User: The target is a toxin-antitoxin system YwqK family antitoxin from Bacteroidota.

Target sequence: MKRALLILCSLFLFAHAHSQISLGDNGLYYDKDQNPYTGQYKEFYDNGQVKQDMNLVNGKIDGKVTLWFRSGTIKETRMFKAGLRDGMWVSFNEQEKKTGEASYKEDQKEGPWRIWDESGVLRYEMYYRKGQKSGLWIMYDESGNKSSEKRYSDDK

Starting nanobody: QVQLVESGGGLVQAGGSLRLSCAASGATSKIKEMTWFRQAPGKEREFVAAVNLLTGYTTYLPSVKGRFTISRDNAKNTVYLQMSSLKPEDTAVYYCGGTKYSFGDDVDALDYWGQGTQVTVSS

Computed backbone of the complex, before any changes:
Amino acid sequence: MKRALLILCSLFLFAHAHSQISLGDNGLYYDKDQNPYTGQYKEFYDNGQVKQDMNLVNGKIDGKVTLWFRSGTIKETRMFKAGLRDGMWVSFNEQEKKTGEASYKEDQKEGPWRIWDESGVLRYEMYYRKGQKSGLWIMYDESGNKSSEKRYSDDK
Amino acid sequence: QVQLVESGGGLVQAGGSLRLSCAASGATSKIKEMTWFRQAPGKEREFVAAVNLLTGYTTYLPSVKGRFTISRDNAKNTVYLQMSSLKPEDTAVYYCGGTKYSFGDDVDALDYWGQGTQVTVSS
């Protein structure tokens, strides 16, 4: 009876200590025992709303990161692989309109990129390959009409 | 409509520090990202650091990462570049730029530019 209570208190303290994840000087996340952390990590606004949610593997951000506005709508989603930008990043305004799409591979700009203004009008369609401008780039005016375009050579 | 004014440049010895400021005025609520660029004599303008004003996400030129820190003061509509461990190759005119777009840190996509501030690092 009393020994089971002590075990439960130890498990409670252990579970509570896991909430103390810290970012080290080298850019890795550590648990309370100073081991690189693997698991989910959440941050909250002072009103209790989730602010940020990320997945960590061996102290590095891996997979999807989601940021929210204080109001509870999504601000941005990010994709990482082993601490590097890898996949699509998507940004929104507080009216839930998409404001940007950015594609990355191993921390380099790679693939389609799109930018909207705050009113939800598409302003840029762009493409990158290995960090360099590539493919067809289209610019639009504030009325959404194509204003110019430019084709960049693929840089293999 | 939007005015960007850089300050804090000057002459400093190698290994020294400077703090640059970029004060924004006018219709500043439209600015989504602020970016520092630099241009040395005879060289193309190069990206140094950027901050997304909505998310706080920062990016840096690899050669300055760990030596330079970009930060913001939302109440003053001001972005700072704290430069430490300065080297002669950091000598340039430093410009701040701004865009009304997320992910708009490409030089060709900037909407607003300052006049620049000279940084000179002597050996």

Advisor: All structures and binding changes here are computational predictions rather than observations.

User: Numbering each chain sequentially, the first step makes the binder edits Y57G and F103W. Tyr57 rests on the target's Arg78 and Trp89, and Phe103 on a patch including Trp89, Gly100 and Trp113. How does binding shift, if at all?

Advisor: Predicted binding shifts far downward, and no reliable bound arrangement emerges. Removing one ring or enlarging the other could be responsible.

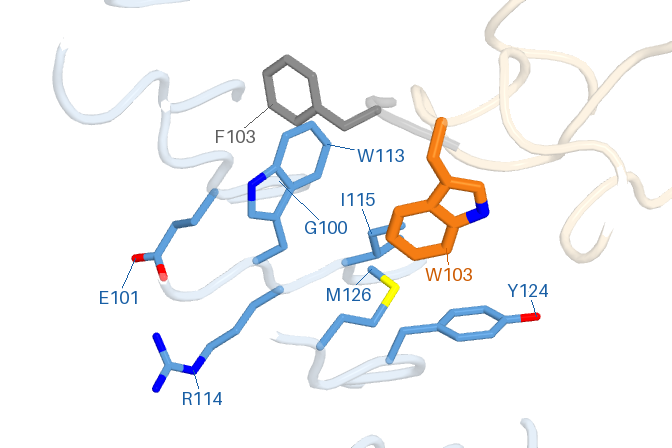
F103W overlaid on the earlier pose near target Gly100, Trp113 and Ile115, with the old side chain gray, the new one orange and target residues blue. These views use one predicted model apiece and draw its polar contacts as dashes; the text follows the consensus of the predictions, so the two can differ.

User: Imagine only G104I, where the glycine just grazes target Ile115. How does affinity compare with the start?

Advisor: Predicted affinity is higher, and this becomes the parent sequence. Ile104 lies against target Ile115, Tyr124 and Met126. Covering these hydrophobic strand residues probably outweighs the hydrogen bond lost between binder Asp106 and target Tyr128.

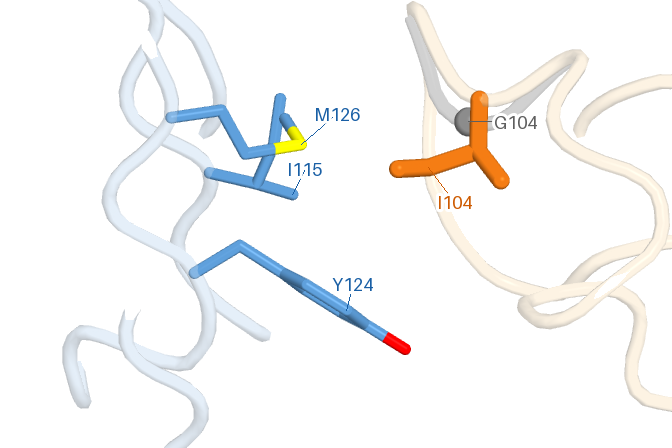
G104I beside target Ile115, Tyr124 and Met126.

User: Is binding impaired by I104F, which replaces the isoleucine on those three residues?

Advisor: No, it's predicted to be preserved, and the parent sequence keeps isoleucine. Phe104 meets target Tyr124 and Met126 but loses Ile115, so the larger hydrophobe seems to rearrange the packing without adding to it.

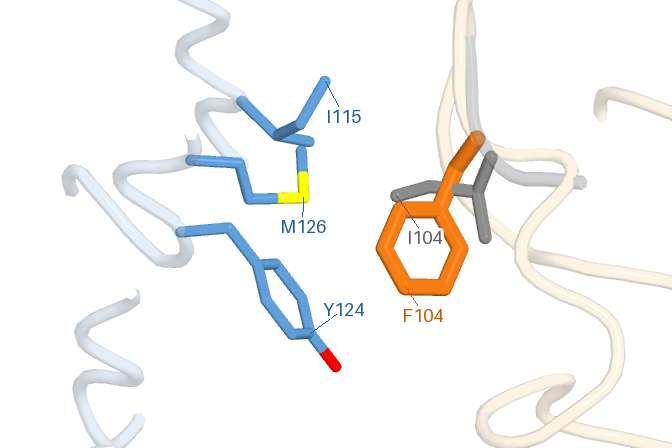
I104F with target Ile115, Tyr124 and Met126.

User: Binder Tyr101 contacts target Ile115, Asp117, Arg123 and Tyr124, hydrogen-bonding to Arg123, while binder Asp108 now only brushes target Lys133. How does binding shift with Y101D and D108E?

Advisor: It shifts sharply downward in the prediction, with no dependable pose. A short, charged aspartate probably cannot replace the ring's packing, though this step doesn't separate the edits.

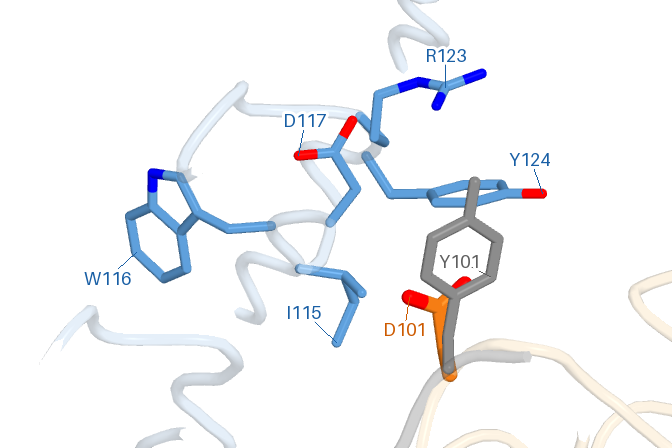
Y101D overlaid on the earlier pose among target Ile115, Asp117, Arg123 and Tyr124.

User: Imagine the parent sequence with S102Q and F103V. Ser102 lightly touches target Ser91 and Ile115, and Phe103 nestles against Trp89, Ser91, Gly100, Ala102, Trp113 and Ile115 of the target. How does affinity compare?

Advisor: Computed affinity is much lower. Both new side chains only skim the target, and binder Leu54 loses its backbone hydrogen bond to target Lys75. Valine is probably too short to fill the ring's place, although the glutamine may also contribute.

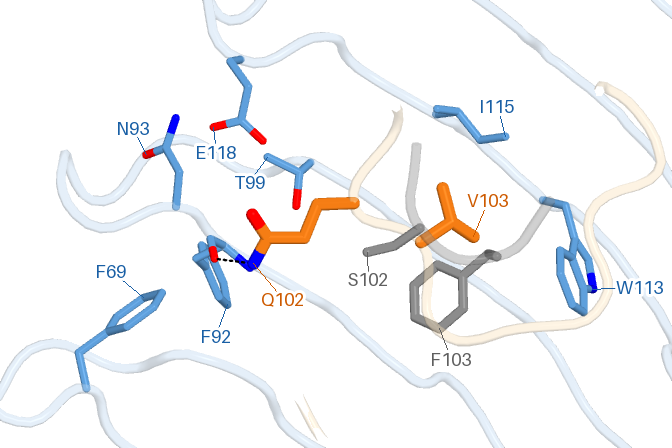
F103V and S102Q near target Phe92, Thr99, Trp113, Ile115 and Glu118.

User: Is binding impaired by Y101P, which takes away the ring lying on target Ile115, Asp117, Arg123 and Tyr124?

Advisor: Yes, it's predicted to be severely impaired, and no credible complex forms. Proline lacks the broad aromatic surface and restricts the backbone, so it may also distort CDR3.

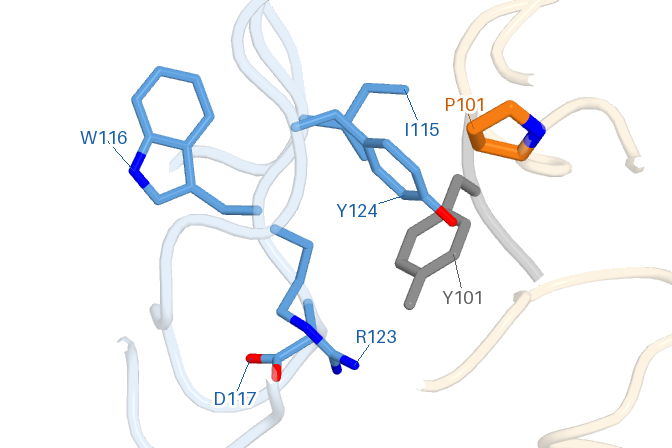
Y101P beside target Ile115, Asp117, Arg123 and Tyr124.

User: Thr59 in the binder's CDR2 scarcely reaches target Arg85. Which way does binding shift with T59Y?

Advisor: Modelled binding shifts downward. Tyrosine makes the same marginal contact, so the contacts don't explain the drop.

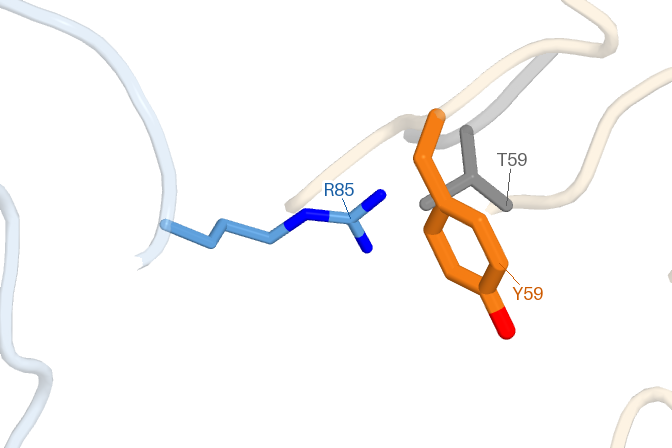
T59Y next to target Arg85.

User: Suppose the only edit is F103L, replacing the ring that spans the target's Trp89, Gly100 and Trp113 patch. How does affinity compare?

Advisor: Expected affinity is far lower. Leu103 packs against only target Gly100, and binder Ile104 comes off target Met126. Being hydrophobic appears insufficient here. Glycine and alanine leave room on the target's sheet that a flat ring probably fills better.

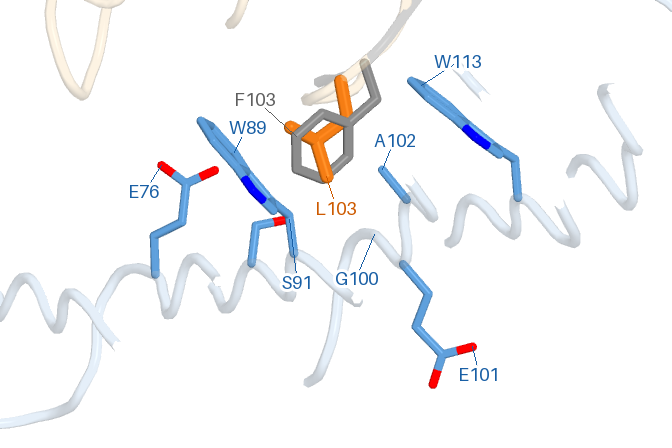
F103L among target Trp89, Ser91, Gly100, Ala102 and Trp113.

User: Is binding impaired by Y57V, at the tyrosine resting on target Arg78 and Trp89?

Advisor: Yes, greatly, according to the prediction, which cannot place the binder with confidence. Arginine and tryptophan both offer flat faces to an aromatic ring, and valine likely lacks the reach and shape to use them.

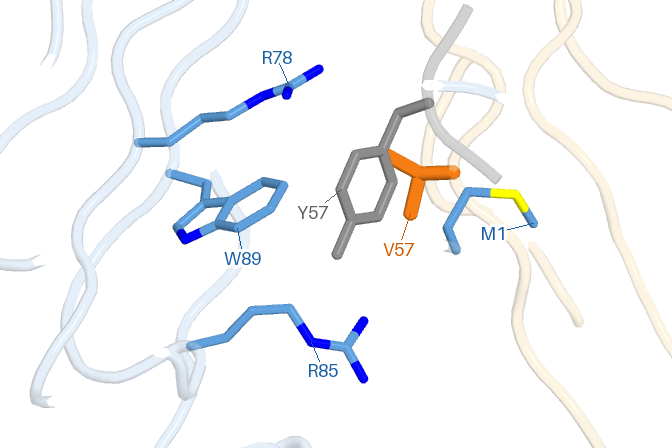
Y57V near target Arg78, Arg85 and Trp89.

User: How does binding shift with Y101R, replacing the tyrosine that hydrogen-bonds to target Arg123 and leans on Ile115, Asp117 and Tyr124?

Advisor: Predicted binding falls steeply, leaving no trustworthy pose. Arginine might seem a partner for target Asp117, but it gives up the ring and would probably put positive charge beside target Arg123.

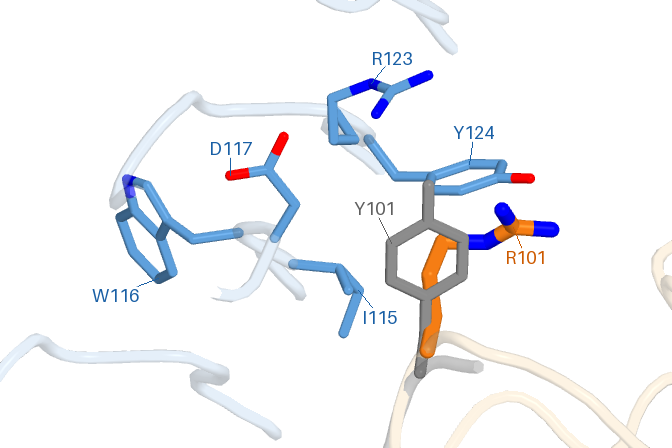
Y101R overlaid on the earlier pose by target Ile115, Asp117, Arg123 and Tyr124.

User: Imagine Y101H at that same site together with D106I, where the aspartate forms a salt bridge with target Lys133. How does affinity compare?

Advisor: Modelled affinity is far lower, and the binder's placement is uncertain. Histidine's smaller, more polar ring may pack poorly, and isoleucine cannot form the salt bridge. Either or both could matter.

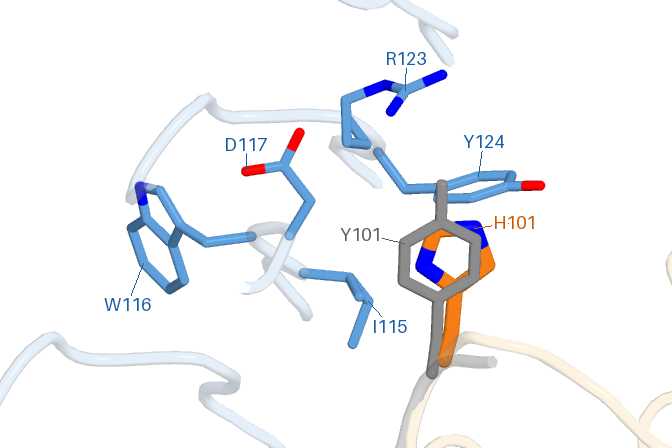
Y101H overlaid on the earlier pose near target Ile115, Asp117, Arg123 and Tyr124.

User: Binder Leu54 sits against target Phe69 and Lys75, with a backbone hydrogen bond to the lysine, while binder Ser102 makes only glancing contact. Is binding impaired by L54V with S102R?

Advisor: Not at all; it's predicted to be enhanced, and both edits join the parent sequence. Val54 keeps leucine's contacts. Arg102 lies along target Thr99, hydrogen-bonds to the backbone of target Phe92 and forms a salt bridge with target Glu118, which loses its bridge to binder Lys32. Arginine's long reach is a plausible explanation, but neither edit is tested alone.

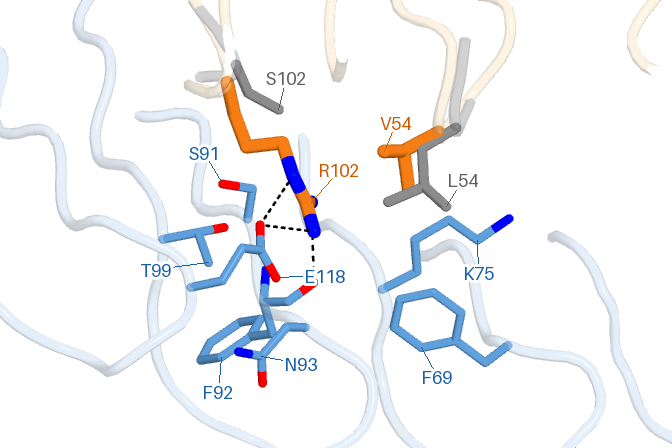
S102R and L54V with target Phe69, Lys75, Phe92, Thr99 and Glu118.

User: How does binding shift with Y101F and A109L? Tyr101 still has its packing and its hydrogen bond to target Arg123, and Ala109 touches target Tyr124.

Advisor: Computed binding shifts upward, and both edits are carried forward. Phe101 keeps the same four packing partners without the hydrogen bond, so the hydroxyl looks dispensable. Leu109 stays on target Tyr124 and may cover it more fully, though the gain can't be assigned to either edit.

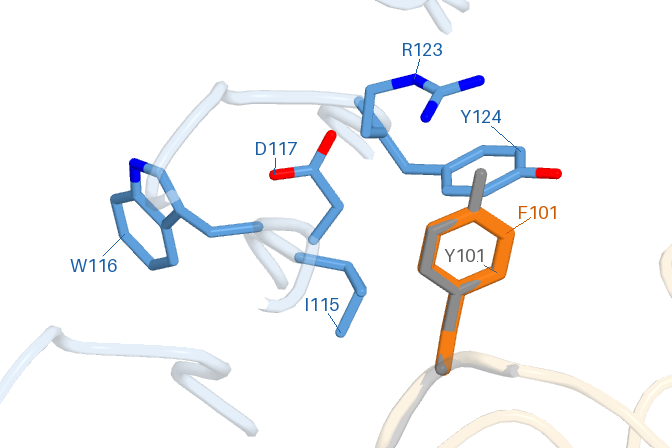
Y101F among target Ile115, Asp117, Arg123 and Tyr124.

User: Imagine F103L in this parent sequence, where the ring reaches target Glu76 as well as its earlier patch. How does affinity compare?

Advisor: Predicted affinity is lower. Leucine again holds only target Gly100, suggesting that the neighboring edits don't make up for the ring.

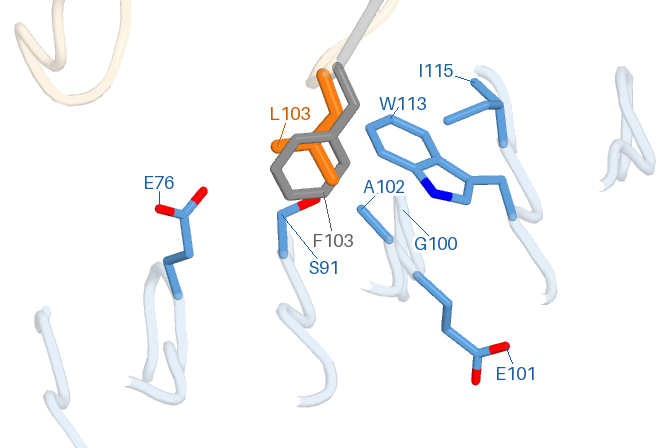
F103L near target Glu76, Gly100, Trp113 and Ile115.

User: Is binding impaired by F101I, at the phenylalanine against target Ile115, Asp117, Arg123 and Tyr124?

Advisor: Yes, it's predicted to be impaired. Ile101 touches the same four residues, so its contacts alone don't explain why. Elsewhere, binder Val54 leaves target Phe69, while binder Lys100 gains a salt bridge to target Glu142. A flat ring may simply fit better than a branched chain.

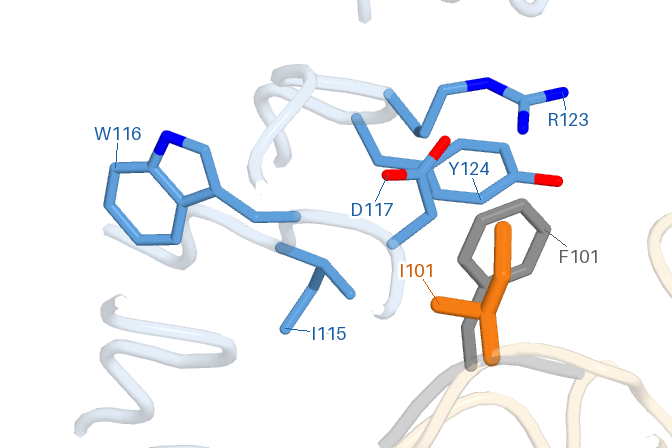
F101I beside target Ile115, Asp117, Arg123 and Tyr124.

User: Binder Val54 contacts target Phe69 and Lys75, and binder Tyr57 now lies against target Arg78, Arg85 and Trp89. How does binding shift with V54T and Y57K?

Advisor: Expected binding shifts far downward, with no convincing pose. Lysine would replace a ring with positive charge near two arginines, which fits the earlier losses at position 57. The more polar threonine may contribute too.

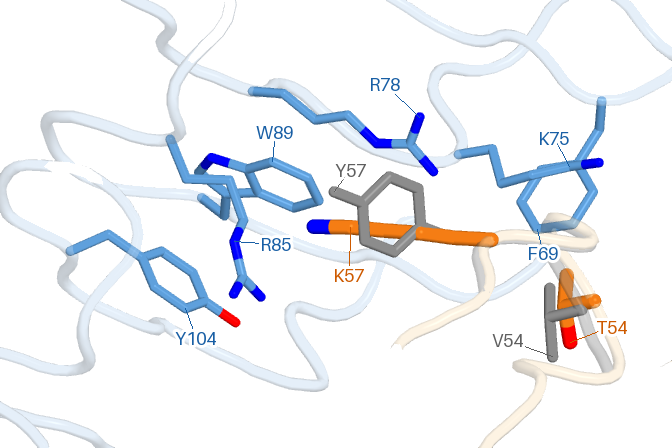
Y57K and V54T overlaid on the earlier pose near target Phe69, Lys75, Arg78, Arg85 and Trp89.

User: Which design comes out best, and what does this target want from a binder?

Advisor: The best carries L54V, Y101F, S102R, G104I and A109L. It is predicted to bind far better than the start, with a confidently modelled interface.

Final sequence: QVQLVESGGGLVQAGGSLRLSCAASGATSKIKEMTWFRQAPGKEREFVAAVNLVTGYTTYLPSVKGRFTISRDNAKNTVYLQMSSLKPEDTAVYYCGGTKFRFIDDVDLLDYWGQGTQVTVSS

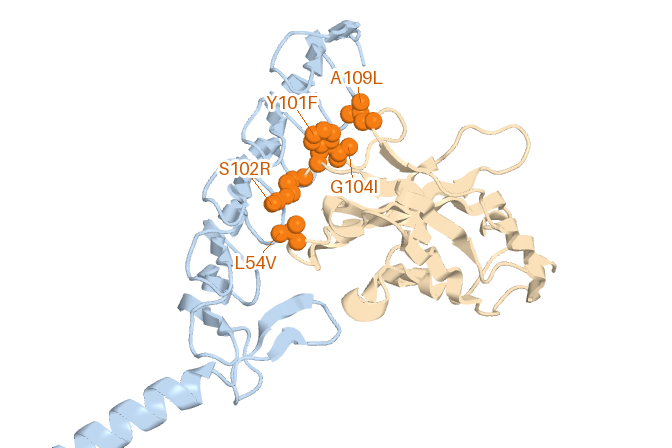
The final complex, with the target pale blue, the binder pale orange and side chains that differ from the start as orange spheres.

The predictions favor three aromatic anchors on the binder: Tyr57 against target Arg78, Arg85 and Trp89; phenylalanine or tyrosine at 101 against target Ile115, Arg123 and Tyr124; and Phe103 over target Gly100, by Trp89 and Trp113. They also favor isoleucine or phenylalanine over glycine at 104, reaching the hydrophobic surface around target Met126.

Binder Arg102 reaching target Glu118, Val54 on target Phe69 and Leu109 on target Tyr124 are favored too, though each only as half of a pair of edits. Binder Thr55 hydrogen-bonds to target Arg78, and binder Asp105, Asp106 and Asp108 pair with target Lys109 or Lys133, but no step isolates their worth.

The predictions argue against aliphatic replacements for the three anchors, proline at 101 and tyrosine at 59. They also disfavor charge at 101 and, probably, positive charge at 57.